Q: The target is bacterial 7,8-dihydroneopterin aldolase, and the binder is a 91-residue minibinder.

Target: MSGKKSCDRIIINGMEFYGYHGVLPAERELGQPFIIDLEISCDLKEAGESDDLAKAVDYNRVFEAVKKIVTGEPFSLIEALAERIAEAVLAEYPVAEVLVRVKKPHAPLKGTFSYVAVEISRGGEGCG

Starting design: GNGMRVGDLSEAQKEIVRLFAERVREFYGLRPSEYAKVSRSQMLRIIYTALFFVYAKDKPSLEDNKAVLKVLTGMTPAEVAEDVVALVGDQ

How does this design sit on the target?

A: All structures and changes in binding here are computed, with no measurement to confirm them. The binder's third helix supplies most of the interface. Its Q42, L44, R45 and T49 lie along the target loop from P105 to S114. Its Y48 and F52 bridge that loop and a second target patch, from A26 to P33. Binder Y55 also meets this patch, as do L62 and N65 from the fourth helix. Binder F53 joins F27 and Y28 of the first helix around target K110.

Q: With that as the working design, what does the first step, F27D/Q42L/R45T/Y48V, do?

A: Predicted affinity is much lower, and the variant cannot be placed reliably. Binder R45 normally hydrogen-bonds to the backbone of target F113 and S114, while binder Y48 rests against target Q32, P33 and H106. Shorter side chains may not reach those partners, but the four edits cannot be judged separately. The working design stays.

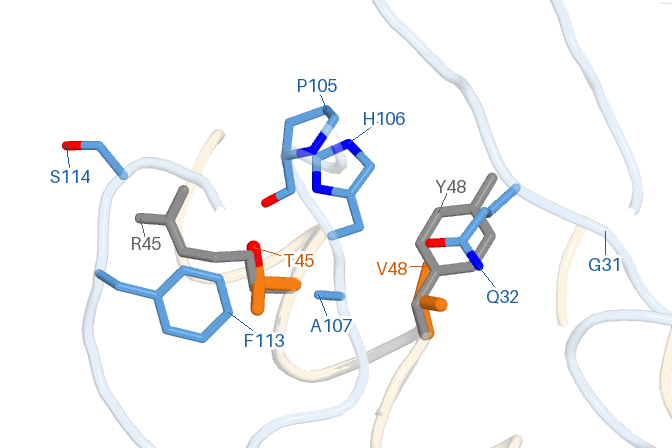
Binder R45T/Y48V laid onto the earlier pose near target Q32, H106 and F113, with old side chains gray, new ones orange and target residues blue. These views use one predicted model apiece and draw its polar contacts as dashes; some don't hold up in repeat predictions, and the text doesn't count them.

Q: What about F52K?

A: It also gives far lower predicted affinity and is dropped. The binder's phenylalanine sits among target A26, E27, L30 and P108, whereas the lysine variant has no dependable pose. A flexible, charged side chain is probably a poor substitute for a ring on this largely nonpolar surface.

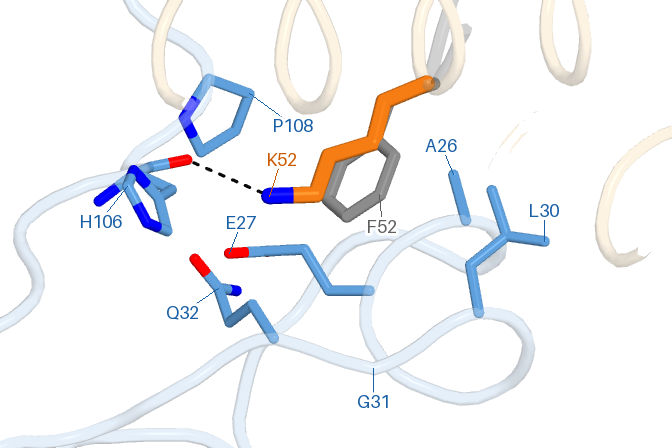
Binder F52K with target A26, E27, L30 and P108.

Q: How does Q42N/R45H/F53V/A56E fare?

A: Predicted affinity is higher, and this becomes the working design. Binder H45 stays against target H106 and F113, bonds to H106 through its own backbone, and trades arginine's hydrogen bonds for ones to the backbone of target L109 and G111. Binder E56 hydrogen-bonds to the backbone of target A26, where alanine has no lasting contact. Binder N42 and V53 only graze the target. The new bonds may account for the gain, though no edit is isolated.

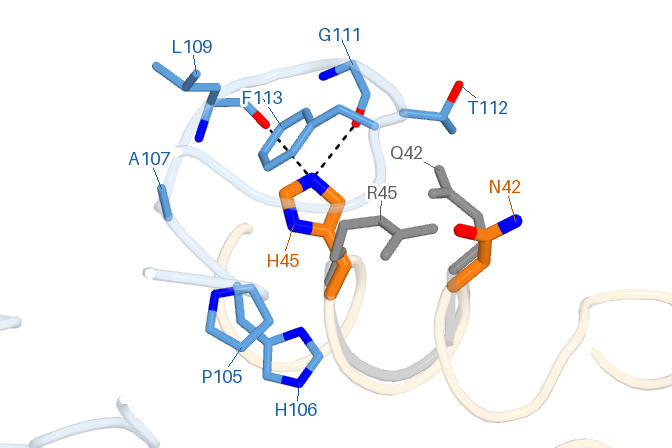
Binder R45H/Q42N with target H106, L109, G111, T112 and F113.

Q: And Y28P/Y48H/L62W/K66F?

A: Predicted affinity is far lower, so none is kept. In the working design, binder Y28 meets target G111, binder Y48 covers target Q32, P33 and H106, and binder L62 and K66 lie by target E29 and L30. The variant has no trustworthy placement to compare. Proline may disturb the first helix, but any of the edits could contribute.

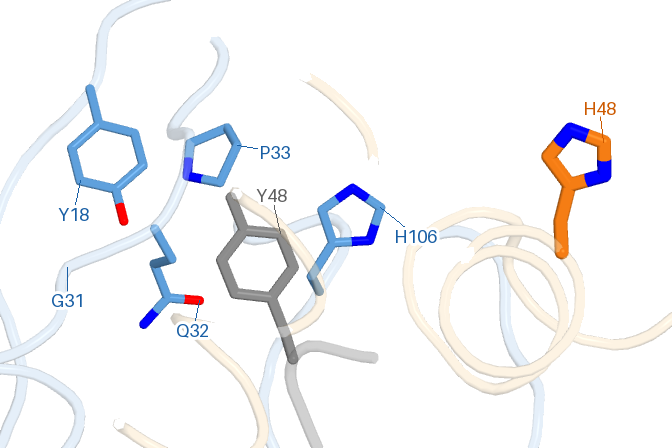
Binder Y48H laid onto the earlier pose beside target Q32, P33 and H106.

Q: What happens with V53F, which restores the starting residue?

A: The result is higher predicted affinity, and the edit is carried forward. Valine only brushes target K110, while phenylalanine lies against both K110 and P108. The ring plausibly suits the nonpolar carbons of lysine and proline, enough to outweigh binder T49 losing touch with target K110. A favorable group of edits can thus contain an unfavorable one.

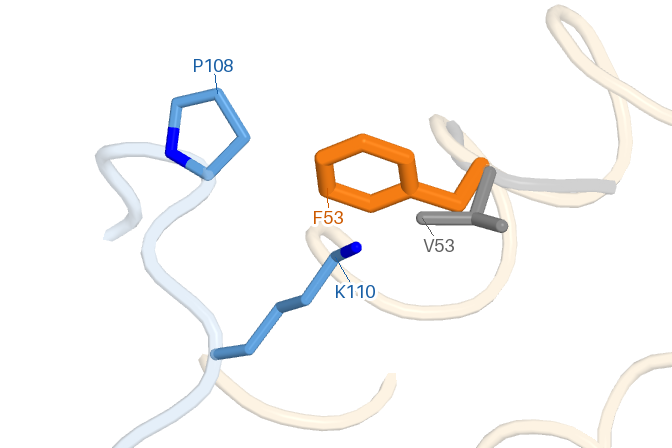
Binder V53F with target P108 and K110.

Q: What does F27D do alone?

A: Predicted affinity is about unchanged, and the working design keeps F27. Aspartate preserves the contact with target K110 and adds a salt bridge. However, binder R23 now brings a positive charge near that lysine, and binder F52 loses target P108. These gains and losses may cancel.

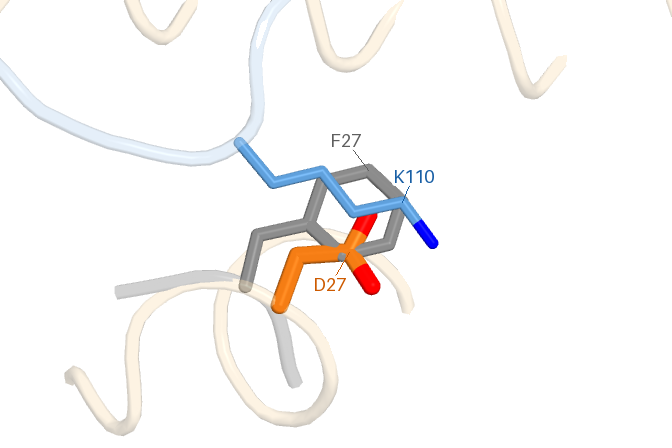
Binder F27D beside target K110.

Q: How about H45Q?

A: Predicted affinity is higher, so Q45 joins the working design. Glutamine keeps histidine's packing against target H106 and F113, but replaces its bonds to target H106 and G111 with bonds to the backbone of P105, F113 and S114. A flexible amide that both donates and accepts hydrogen bonds seems well suited to this loop. Binder Y28 and T49 also gain bonds to the backbone of target L109, and binder L44 meets target H106.

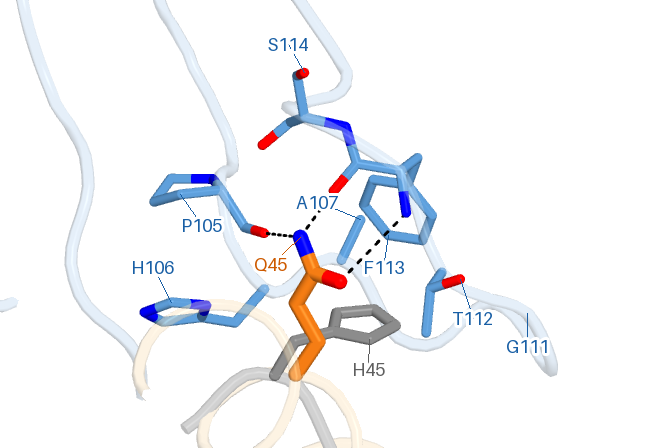
Binder H45Q with target P105, H106, F113 and S114.

Q: What comes of N65S, in the fourth helix?

A: This step gives higher predicted affinity and is kept. Asparagine and serine both rest against target L30, so the contacts do not explain the difference.

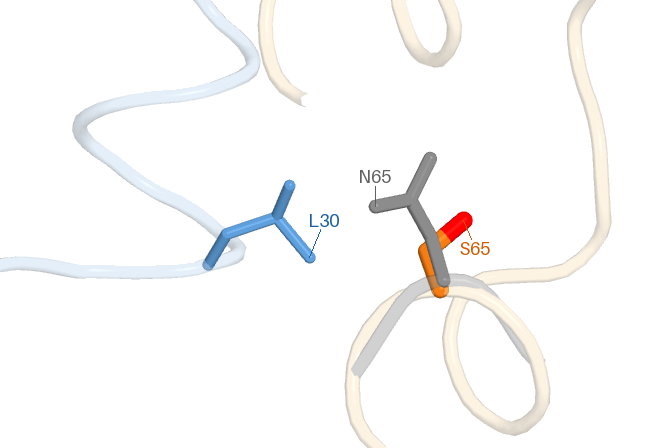
Binder N65S beside target L30.

Q: And L51Y, in the third helix?

A: Predicted affinity is much lower, and L51 stays. The leucine makes only glancing contact with target L30, yet the tyrosine variant has no reliable pose. Perhaps leucine's shape supports the binder's own packing, which the interface contacts would not reveal.

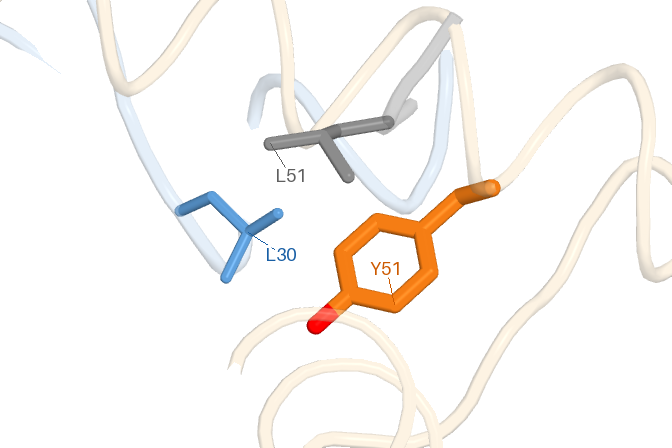
Binder L51Y beside target L30.

Q: What is the effect of Y28E/S41Q/L51F/E56D?

A: The set has far lower predicted affinity and is left behind. Binder E28 hydrogen-bonds to target T112 but gives up tyrosine's contacts with target L109, K110 and G111. Binder D56, shorter than glutamate, loses the bond to target A26 and just skims P25. Binder F51 sits more fully against target L30 and binder Q41 remains peripheral, while binder N42 and S65 lose their contacts. The losses seem to dominate, though their shares are unknown.

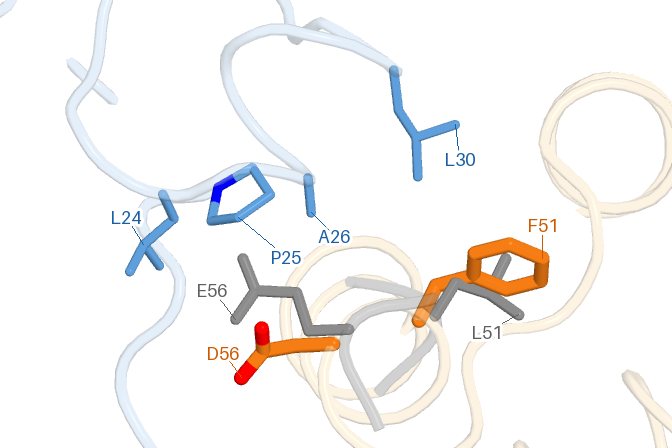
Binder E56D/L51F with target L24, P25, A26 and L30.

Q: How does F27G compare with the working design?

A: Its predicted affinity is much lower, so F27 remains. Glycine loses the ring's contact with target K110 and may also loosen the first helix. Since aspartate is tolerated here, the position appears to need a side chain that engages the lysine, whether by packing or by charge.

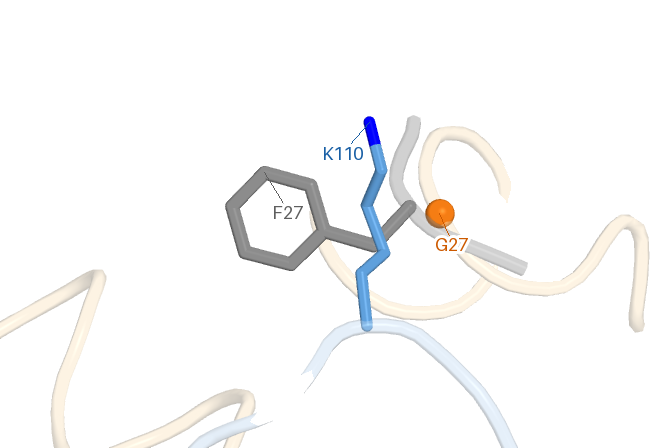
Binder F27G with target K110.

Q: What about L44F/L51I/L62E/K66Q?

A: Predicted affinity comes out far lower, and the working design is unchanged. Binder L62 lies against target E29 and L30, whereas E62 loses that packing and puts a negative charge near E29. Binder Q66 gains a bond to the backbone of target E29 and firmer contact with L30, while binder F44 and I51 keep their predecessors' partners. Charge repulsion is a plausible cause, but this step does not isolate it.

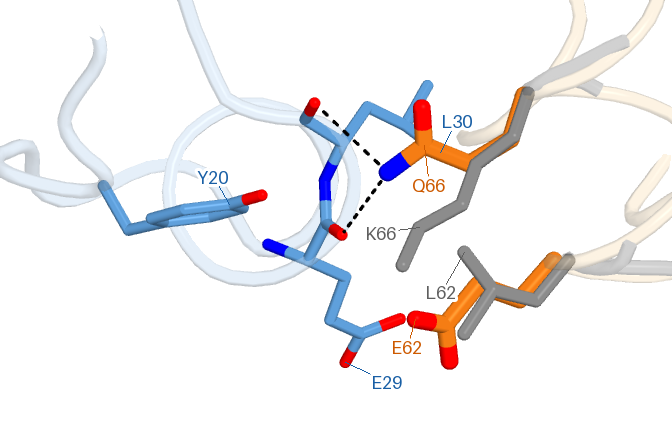
Binder K66Q/L62E with target Y20, E29 and L30.

Q: And Q45M/Y48H/F52N/E56W?

A: Much lower predicted affinity rules this set out. No dependable pose emerges, so only the old contacts offer clues. Methionine cannot reproduce binder Q45's hydrogen bonds to the target loop, and asparagine lacks binder F52's broad nonpolar face. Binder Y48 and E56, which hold the second target patch, change at the same time.

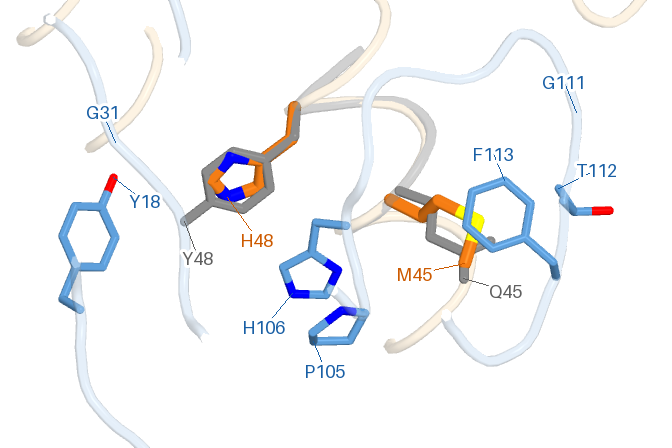
Binder Q45M/Y48H with target Y18, P105, H106 and F113.

Q: What does F52L do?

A: Predicted affinity is far lower, and F52 is retained. Leucine holds none of the ring's contacts with target A26, E27, L30 and P108. Binder T49 also loses its bond to target L109, and binder S65 parts from target L30. Being hydrophobic is apparently not enough, and the ring's size and flatness probably matter.

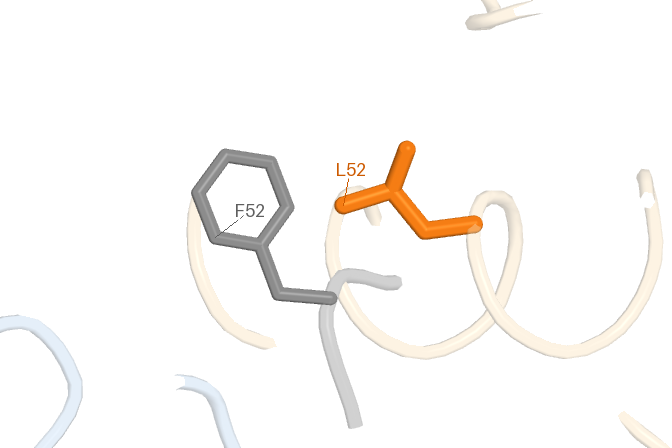
Binder F52L, with the old binder laid onto the new pose and no target residue near enough to draw.

Q: How does E56R turn out?

A: It leaves predicted affinity much lower and is not adopted. Glutamate lies against target P25 and A26 and bonds to the A26 backbone, while arginine finds no lasting partner. These target residues begin a helix, where exposed backbone NH groups tend to favor a negative hydrogen-bond acceptor. That may explain the preference for glutamate, with aspartate perhaps too short to reach.

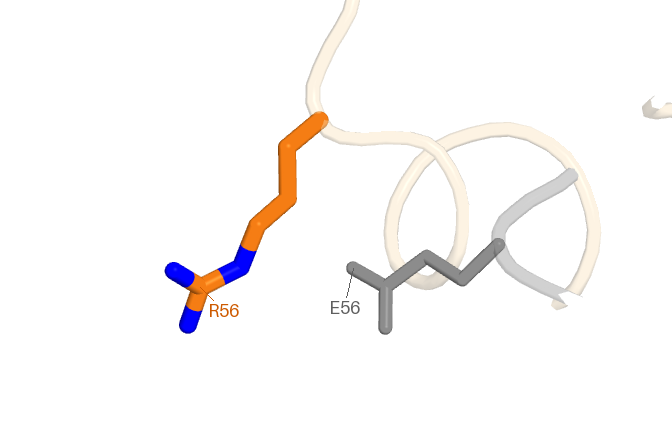
Binder E56R, with the old binder overlaid on the new pose and no target residue within drawing range.

Q: What about L51V?

A: Predicted affinity is much lower, so the working design keeps leucine. Its light touch on target L30 hardly explains why the valine variant cannot be placed reliably. Since both smaller valine and larger tyrosine fare poorly, a specific fit within the binder is a reasonable inference.

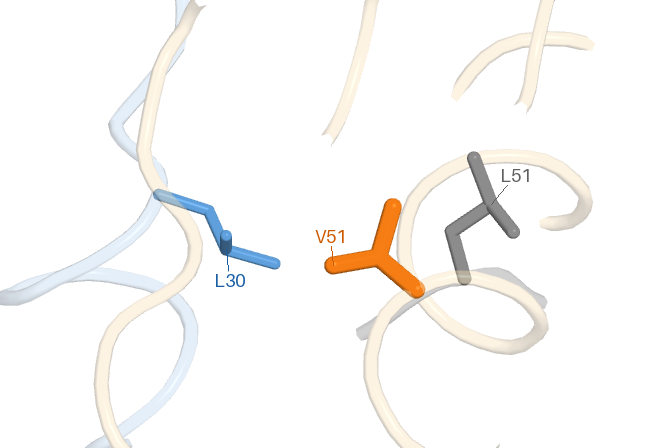
Binder L51V laid onto the earlier pose beside target L30.

Q: And F52Q?

A: This edit has far lower predicted affinity and is set aside. Of the ring's partners, glutamine retains only a faint contact with target P108. Binder Y28 also loses target L109 and K110, and binder N42 loses target T112. As with leucine, the effects spread, suggesting that F52 helps seat the whole binder.

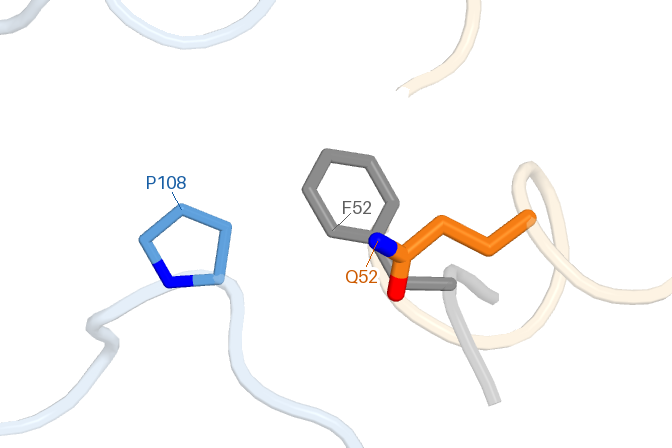
Binder F52Q near target P108, with the old binder laid onto the new pose.

Q: Which design comes out best overall?

A: It is the working design carrying Q42N/R45Q/A56E/N65S, whose predicted affinity is much higher than that of the start and whose interface is modelled with confidence.

Final design: GNGMRVGDLSEAQKEIVRLFAERVREFYGLRPSEYAKVSRSNMLQIIYTALFFVYEKDKPSLEDSKAVLKVLTGMTPAEVAEDVVALVGDQ

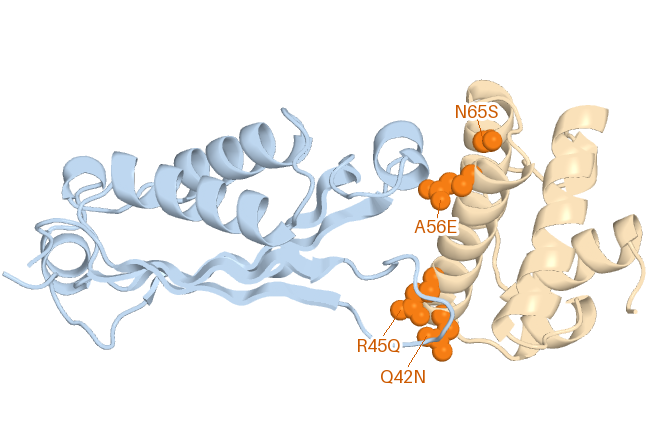
The whole final complex, with the target pale blue, the binder pale orange and the side chains that differ from the start as orange spheres.

Q: What does this target want from a binder?

A: The predictions favor a helix that spans both target patches, combining aromatic packing with hydrogen bonds to the target's backbone. On the binder, that means phenylalanine at 52 between target L30 and P108, phenylalanine at 53 beside target K110, and a side chain at 27 that also engages that lysine. Binder Y28, Y48 and Y55 extend the interface, although no single edit tests them.

For the polar contacts, the predictions favor glutamine at binder position 45, facing the backbone of target P105 and F113, and glutamate at 56, facing that of target A26. They also prefer binder S65 and L51, for reasons the contacts leave open. They argue against lysine, leucine or glutamine at binder position 52, glycine at 27, arginine at 56, tyrosine or valine at 51 and, less certainly, a negative charge at 62 beside target E29.